Fitting a minibinder to a helical face of a mycobacterial GAF domain

This site poses a problem of mixed chemistry. It is largely helical, lined with alanine, valine, leucine and isoleucine, but it also carries arginine, aspartate and histidine. A binder has to cover the nonpolar surface without leaving polar groups buried and unpaired. The target is a GAF domain-containing protein from Mycobacterium sp. Root265.

Target sequence: MMSELAAVADVAVPVELRLAAVTNATVALLRGATSADVMLINGERYRTIGSTSDDTAELNTIQMRYGQGPCLDAAFDHGVIRVTDLSDEPQWPEFAKAALRHGVRSVMTFRLYRCHNRGGALNVYGFAAGAFNVDDEALGAVLAAHAAILLAR

The starting minibinder, 64 residues long: FRREARRAFDAFMASGGSDDAYERLIQAFAQFLDEAESPEEVMEILREFLRFRREWRRRRRRRR

Predicted complex (target, then binder):
């Protein structure tokens, strides 16, 4: 996991491996993080990169199916979304229903880039409500900025 | 990176924690991660970032 992040410094390594190192580091360093992934969006198409859990990676499909979710909002509207408890969140009813069914209560999502109808975000999920404090958010921002640098190459 | 990280953090503190200085601090640490050559160096960089955040919180409390 940590060796994968170091391998990202090698310019010959595909960007997908570099992004997986970022998501793996995210779940290793943020104690409240259950899983993480990177979502790349191009209009109605999307890719999930570096997912640490197939279960929560399905939440990207839900967001695209219903056109709602924290990743879409972070990528295109707000830049950063932090949800303390999805059971109290009225914005994304179909996303919240699906996320709660998967055991996810907390979310942090950070924009990696936005260009017209293309965007990217780092998604971080927690099983506990309030899983992420302000230091976790700051560390997530550093990891997201790093992922953005990788994508800009 | 340690010397550069200290300089970035000192600038952040000198700004009183402004949003612009915070963004520059984040980007500096993201660049340190991009240049890291080993898992040990990655962990050092991230631990240093958290150490600076603890230092900033302590300084804010004392100013109150």

Nothing here is measured: the structures and binding outcomes are all computed predictions. Each variant is built on, and compared with, the best design so far, which I call the template. Changes are always to the binder, which meets the target with its second and third helices.

Following Ile26Leu, the complex shows greatly impaired predicted binding. In the template, Ile26 of the second helix rests against target Ala141 and Val142, while the variant has no reliable docking arrangement. Leucine is the same size and similarly hydrophobic, so I infer that shape matters here, perhaps isoleucine's branch close to the backbone.

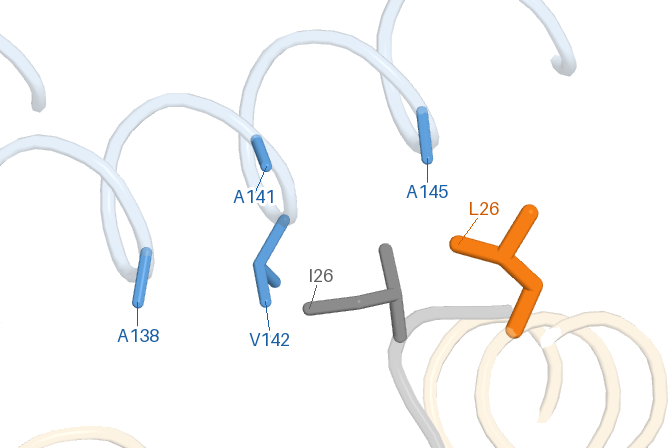
Ile26Leu laid onto the template's pose near Ala141 and Val142, with the old side chain gray, the new one orange and target residues blue. Here and below, any dashes link polar atoms that lie close in one sampled model; a bond that most other predictions lack is treated as absent in the text.

With Ile26Trp and Arg53Lys, the modelled hold on the target is far looser, and the binder's placement becomes uncertain. Tryptophan may be too bulky for the Ala141 and Val142 patch. Lysine keeps the charge with which Arg53, in the third helix, pairs with target Asp135, but has less reach. Either change could be responsible.

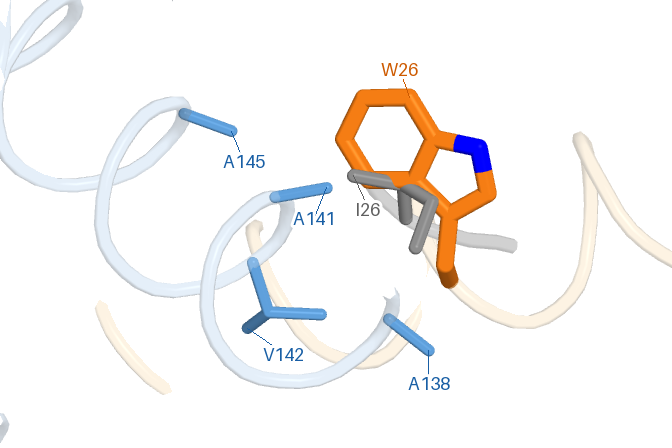
Ile26Trp beside target Ala138, Ala141, Val142 and Ala145.

The Ile26Phe and Phe29Gln variant ranks far below the template for predicted binding. Both original side chains lean on target Val142, and the variant finds no dependable pose. A rigid ring plus a polar amide is plausibly a poor cover for that nonpolar spot.

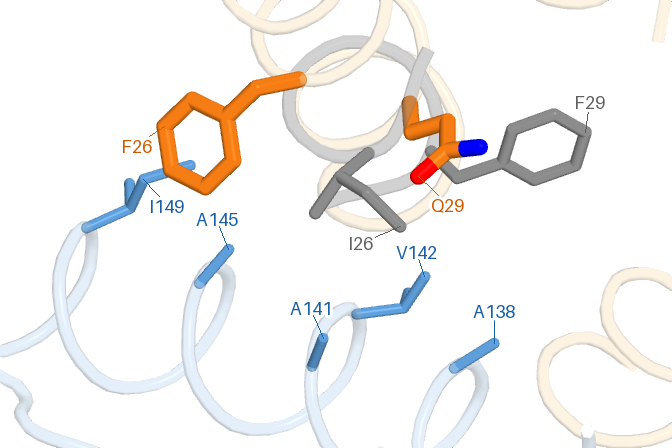
Ile26Phe and Phe29Gln laid onto the template's pose, around target Ala141, Val142 and Ala145.

Carrying Ser38Tyr and Leu50Lys, the binder is expected to bind much worse. Ser38 sits in a loop with no lasting target contact, and Leu50, in the third helix, only grazes target Asp135. Lysine might seem a natural partner for that acid, but no trustworthy complex emerges, and the old contacts do not explain why.

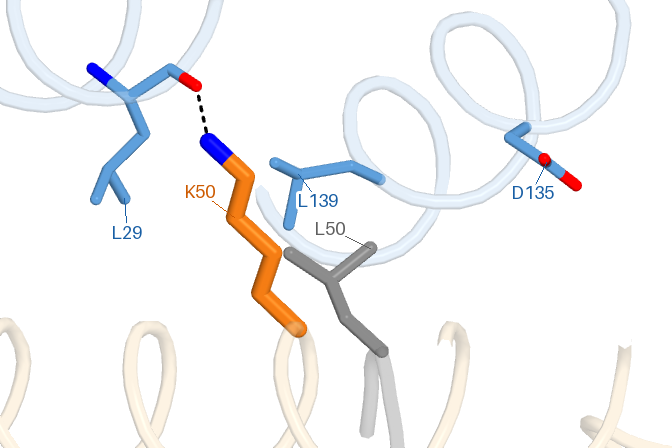
Leu50Lys with target Leu29, Asp135 and Leu139.

After Val42Thr and Phe49Leu, computed binding is severely impaired, with no settled pose. Both positions are in the third helix, where Val42 makes no steady target contact and Phe49 spans target Ala138, Leu139 and Val142. I suspect leucine cannot cover as much surface as the ring, though threonine may contribute to the loss.

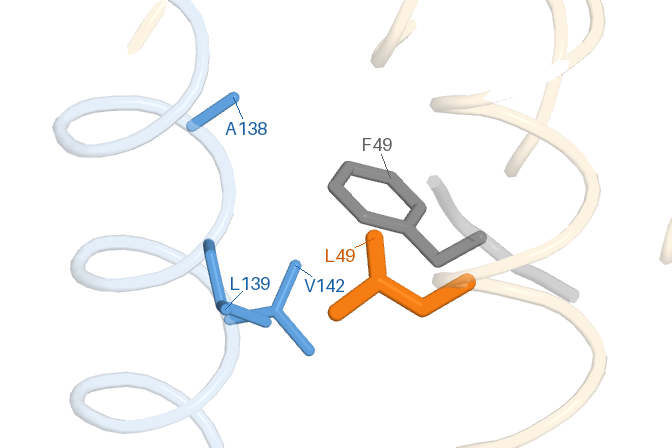
Phe49Leu facing target Ala138, Leu139 and Val142.

The Gln27Leu variant's predicted grip is about as firm as the template's. The pose shifts, but leucine merely brushes target Ala145, as glutamine does. Extra hydrophobicity apparently buys little at this edge of the second helix, and the starting design remains the template.

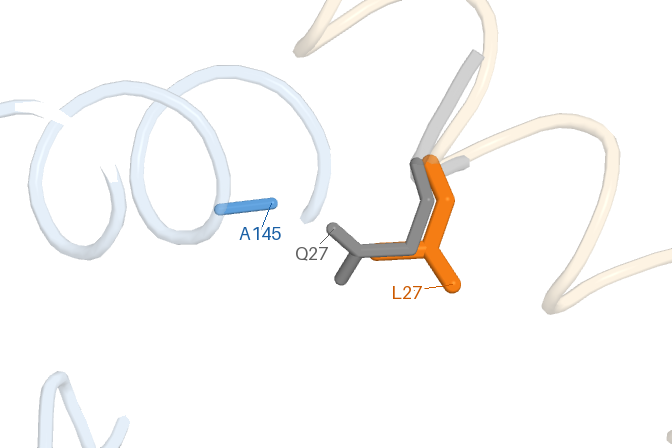
Gln27Leu next to target Ala145.

Benchmarked against the template, Arg53Phe ranks higher for predicted binding. Phenylalanine gives up the salt bridge to target Asp135 but still lies against that residue and Ala138. As the pose shifts, binder Arg54 pairs with Asp135, Leu50 settles against it, and Asp34 gains a backbone hydrogen bond with target Arg18. The ring seems to suit this surface while a neighbor satisfies the charge. This variant becomes the template.

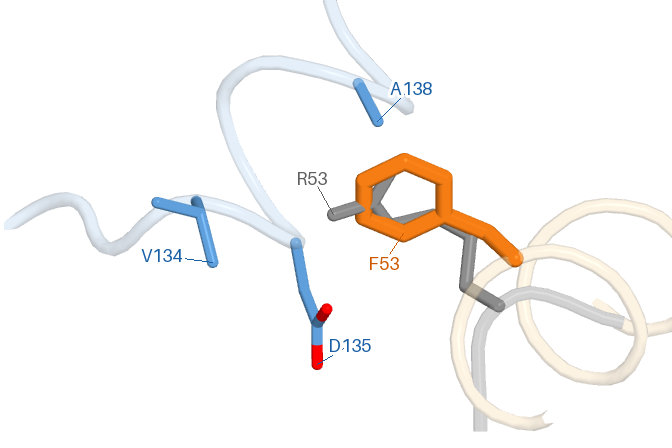
Arg53Phe with target Val134, Asp135 and Ala138.

With Leu33Gln and Arg54Trp, the binder is modelled to bind far worse than the new template, and in a different pose. Leu33, in the second helix, rests on target His146, whereas glutamine meets Ile149. Tryptophan loses Arg54's salt bridge to Asp135 and finds no steady contact in return. A nonpolar contact and a charge pair go together, so their costs cannot be separated.

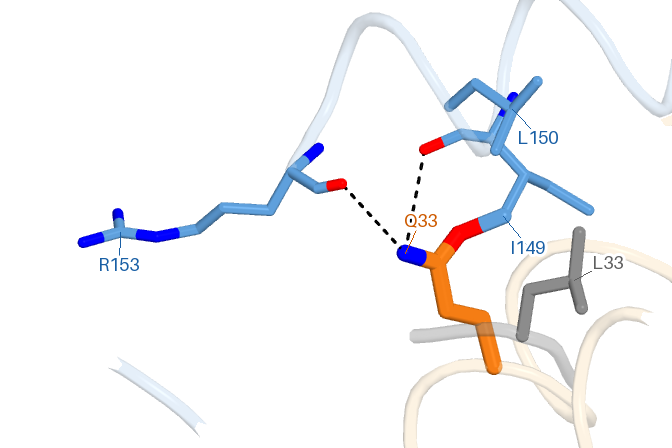
Leu33Gln, with the old binder laid onto the new pose, near target Ile149, Leu150 and Arg153.

Following Ile26Tyr and Phe53Tyr, predicted binding falls sharply and no credible docking remains. Ile26 covers target Ala141 and Val142, and Phe53 covers Asp135 and Ala138. Given the earlier results at position 26, that change is my main suspect, and tyrosine at 53 cannot be judged separately.

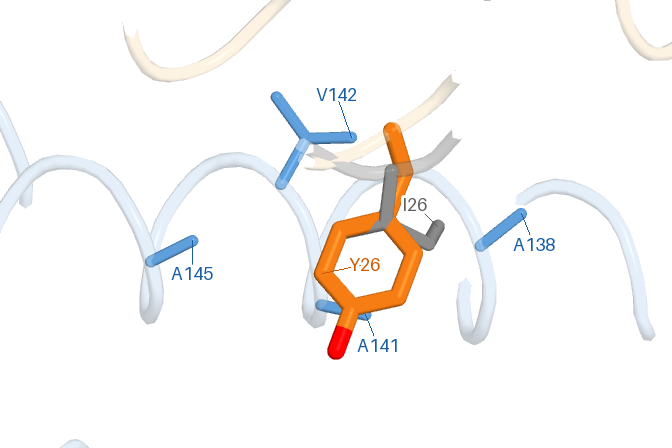
Ile26Tyr beside target Ala138, Ala141, Val142 and Ala145.

The Asp34His and Arg54Asn variant has a looser computed hold. In the second helix, Asp34 forms salt bridges with target Arg18 and Arg153. Histidine touches Ile149 and hydrogen-bonds to Arg153, but lets go of Arg18. Asparagine likewise reduces the salt bridge with target Asp135 to a hydrogen bond. Neutral partners appear to be weaker substitutes at one or both positions.

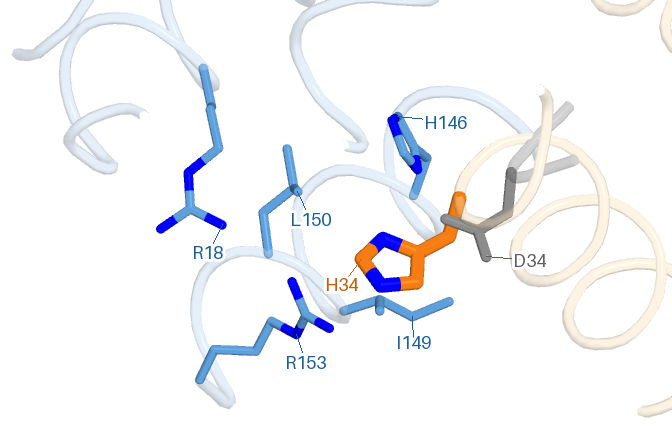
Asp34His among target Arg18, His146, Ile149 and Arg153.

Ile26Phe combined with Gln27Phe ranks far lower for predicted binding, with no well-defined pose. Gln27 only skims target Ala145 and Ile149, and it tolerated leucine earlier. That points toward the loss of Ile26's fit against Ala141 and Val142, although adjacent rings could also crowd the interface.

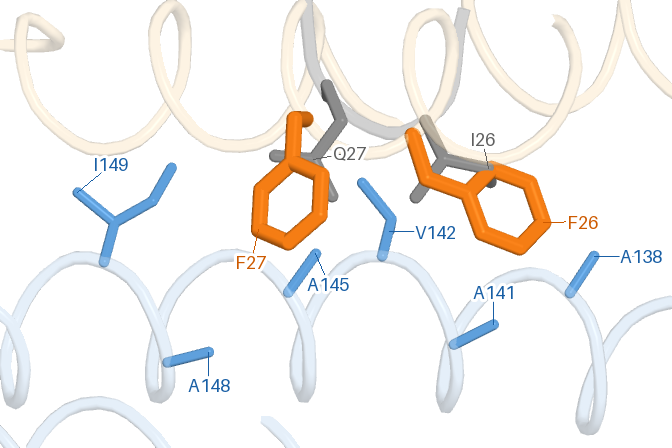
Ile26Phe and Gln27Phe facing target Ala141, Val142, Ala145 and Ile149.

Carrying Leu33Ala and Leu50His, the binder is expected to bind much worse, and it cannot be placed reliably. Alanine is probably too short to replace leucine against target His146. Histidine puts a polar ring where Leu50 now meets target Asp135 and Leu139. Either could disrupt the nonpolar packing.

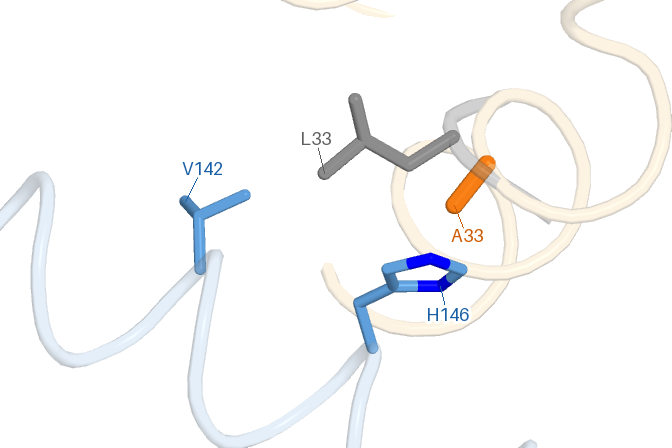
Leu33Ala laid onto the template's pose, by target Val142 and His146.

After Asp34Trp and Arg54Lys, the complex shows heavily impaired modelled binding and no convincing arrangement. Lysine could in principle still pair with target Asp135, but tryptophan cannot reproduce Asp34's salt bridges to Arg18 and Arg153. Losing the acid is the likelier cause, though it is not isolated.

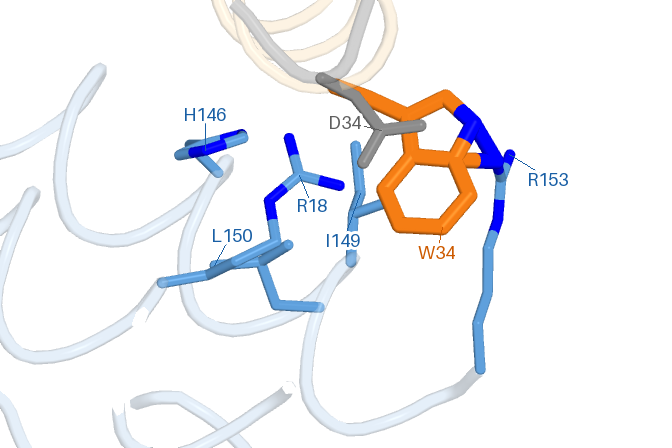
Asp34Trp among target Arg18, His146, Ile149 and Arg153.

With Leu33Asn alone, the predicted hold is looser. The binder adopts a different pose, in which asparagine leaves target His146 for Ile149 and Arg153, hydrogen-bonding to the latter. The new bond does not make up the difference, which suggests that leucine's nonpolar bulk helps seat this helix and fits the glutamine and alanine results.

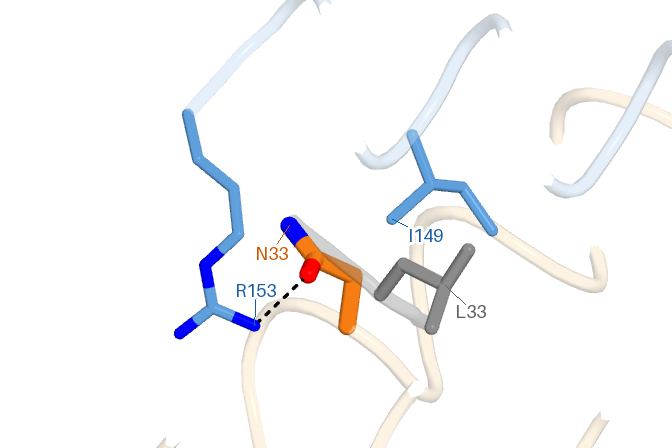
Leu33Asn, with the old binder laid onto the new pose, near target Ile149 and Arg153.

The Val42Tyr and Met43Arg variant ranks far higher for predicted binding. Where valine has no lasting contact, tyrosine reaches target Ala25, Leu143 and His146, and hydrogen-bonds to the histidine. Arginine keeps methionine's contact with target Leu29. Elsewhere, binder Leu33 gains Val142 and Asp34 hydrogen-bonds to His146, while Phe49 loses Leu139. Tyrosine's ring and hydroxyl offer an attractive explanation, but neither change is tested alone. Both enter the template.

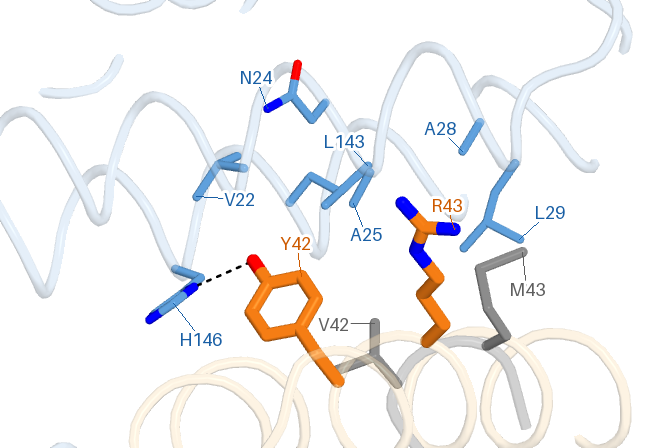
Val42Tyr and Met43Arg with target Ala25, Leu29, Leu143 and His146.

Carrying Arg47Leu and Phe53Trp, the binder is computed to bind better than that template. In the third helix, leucine nestles against target Leu29, which arginine hardly reaches. Tryptophan keeps Asp135 and Ala138, drops Val134 and adds a hydrogen bond to Asp135, as its ring NH allows. Binder Phe29 regains Val142, Phe49 regains Leu139, and Arg57 leans on Asp135 as Arg54 eases off it. Both changes look complementary to the surface, and they are carried forward together.

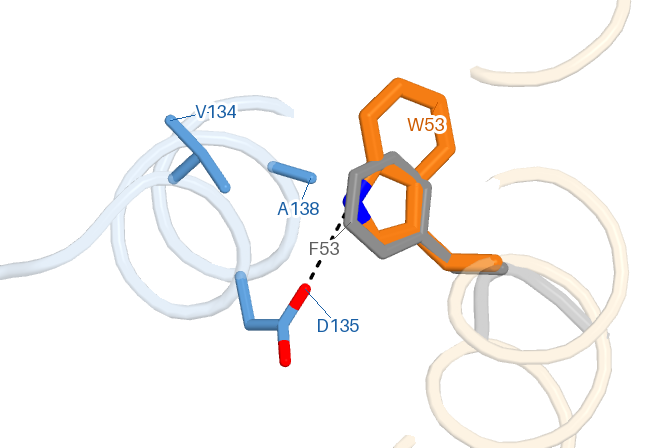
Phe53Trp with target Val134, Asp135 and Ala138.

Following Ala30Val, predicted binding is impaired. Valine keeps alanine's contacts with target Ala145 and His146 and adds Ile149, but binder Ile26 loses Ala141 and Val142, and Phe29 also loses Val142. The larger side chain probably props the second helix away from the target, so the template stays.

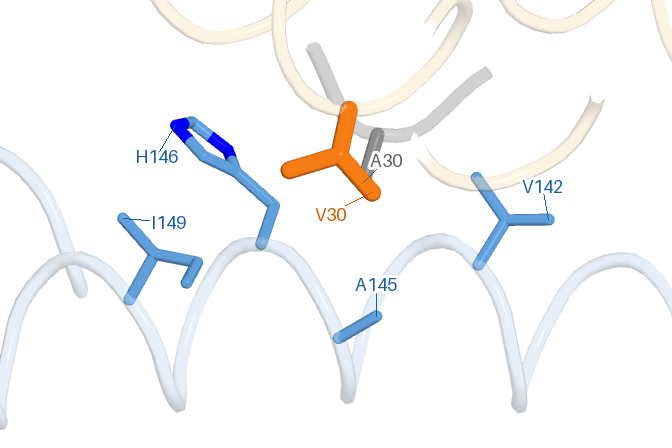
Ala30Val against target Val142, Ala145, His146 and Ile149.

The best design overall therefore carries Val42Tyr, Met43Arg, Arg47Leu and Arg53Trp, the last reached by way of phenylalanine. It has a confidently modelled interface and is predicted to bind far better than the start.

Final sequence: FRREARRAFDAFMASGGSDDAYERLIQAFAQFLDEAESPEEYREILLEFLRFWREWRRRRRRRR

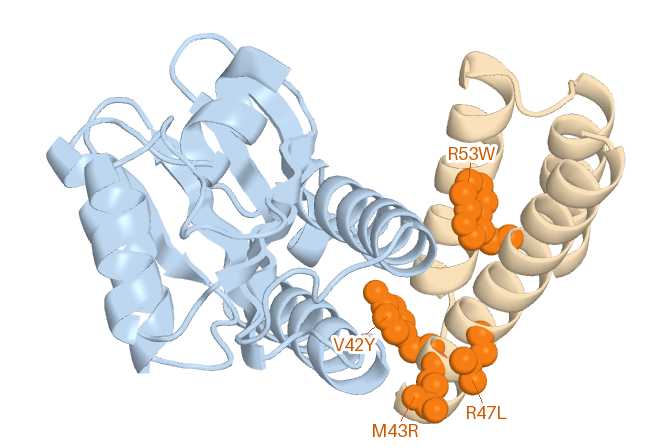
The whole final complex, with the target pale blue, the binder pale orange and side chains that differ from the start as orange spheres.

For this target, the predictions favor a closely fitted nonpolar center. On the binder's second helix, that means isoleucine at 26 against target Ala141 and Val142, small alanine at 30 against Ala145 and His146, and leucine at 33 against Val142 and His146. Single changes support each of these. Binder Phe29, Leu46, Phe49 and Leu50 complete the cover over target Leu139 and Val142, though the evidence there comes from paired changes or contacts alone.

Around that center, the models favor aromatics that can also hydrogen-bond, with tyrosine at 42 toward target His146 and tryptophan at 53 toward Asp135, along with leucine at 47 against target Leu29. These arrive in pairs, with Arg43 accompanying the tyrosine, so their individual worth is uncertain. The predictions also favor keeping binder Asp34 opposite target Arg18 and Arg153, and binder Arg54 and Arg57 opposite Asp135. They argue against reshaping position 26, enlarging 30, making 33 polar, or giving up a salt bridge with no neighbor to take it over.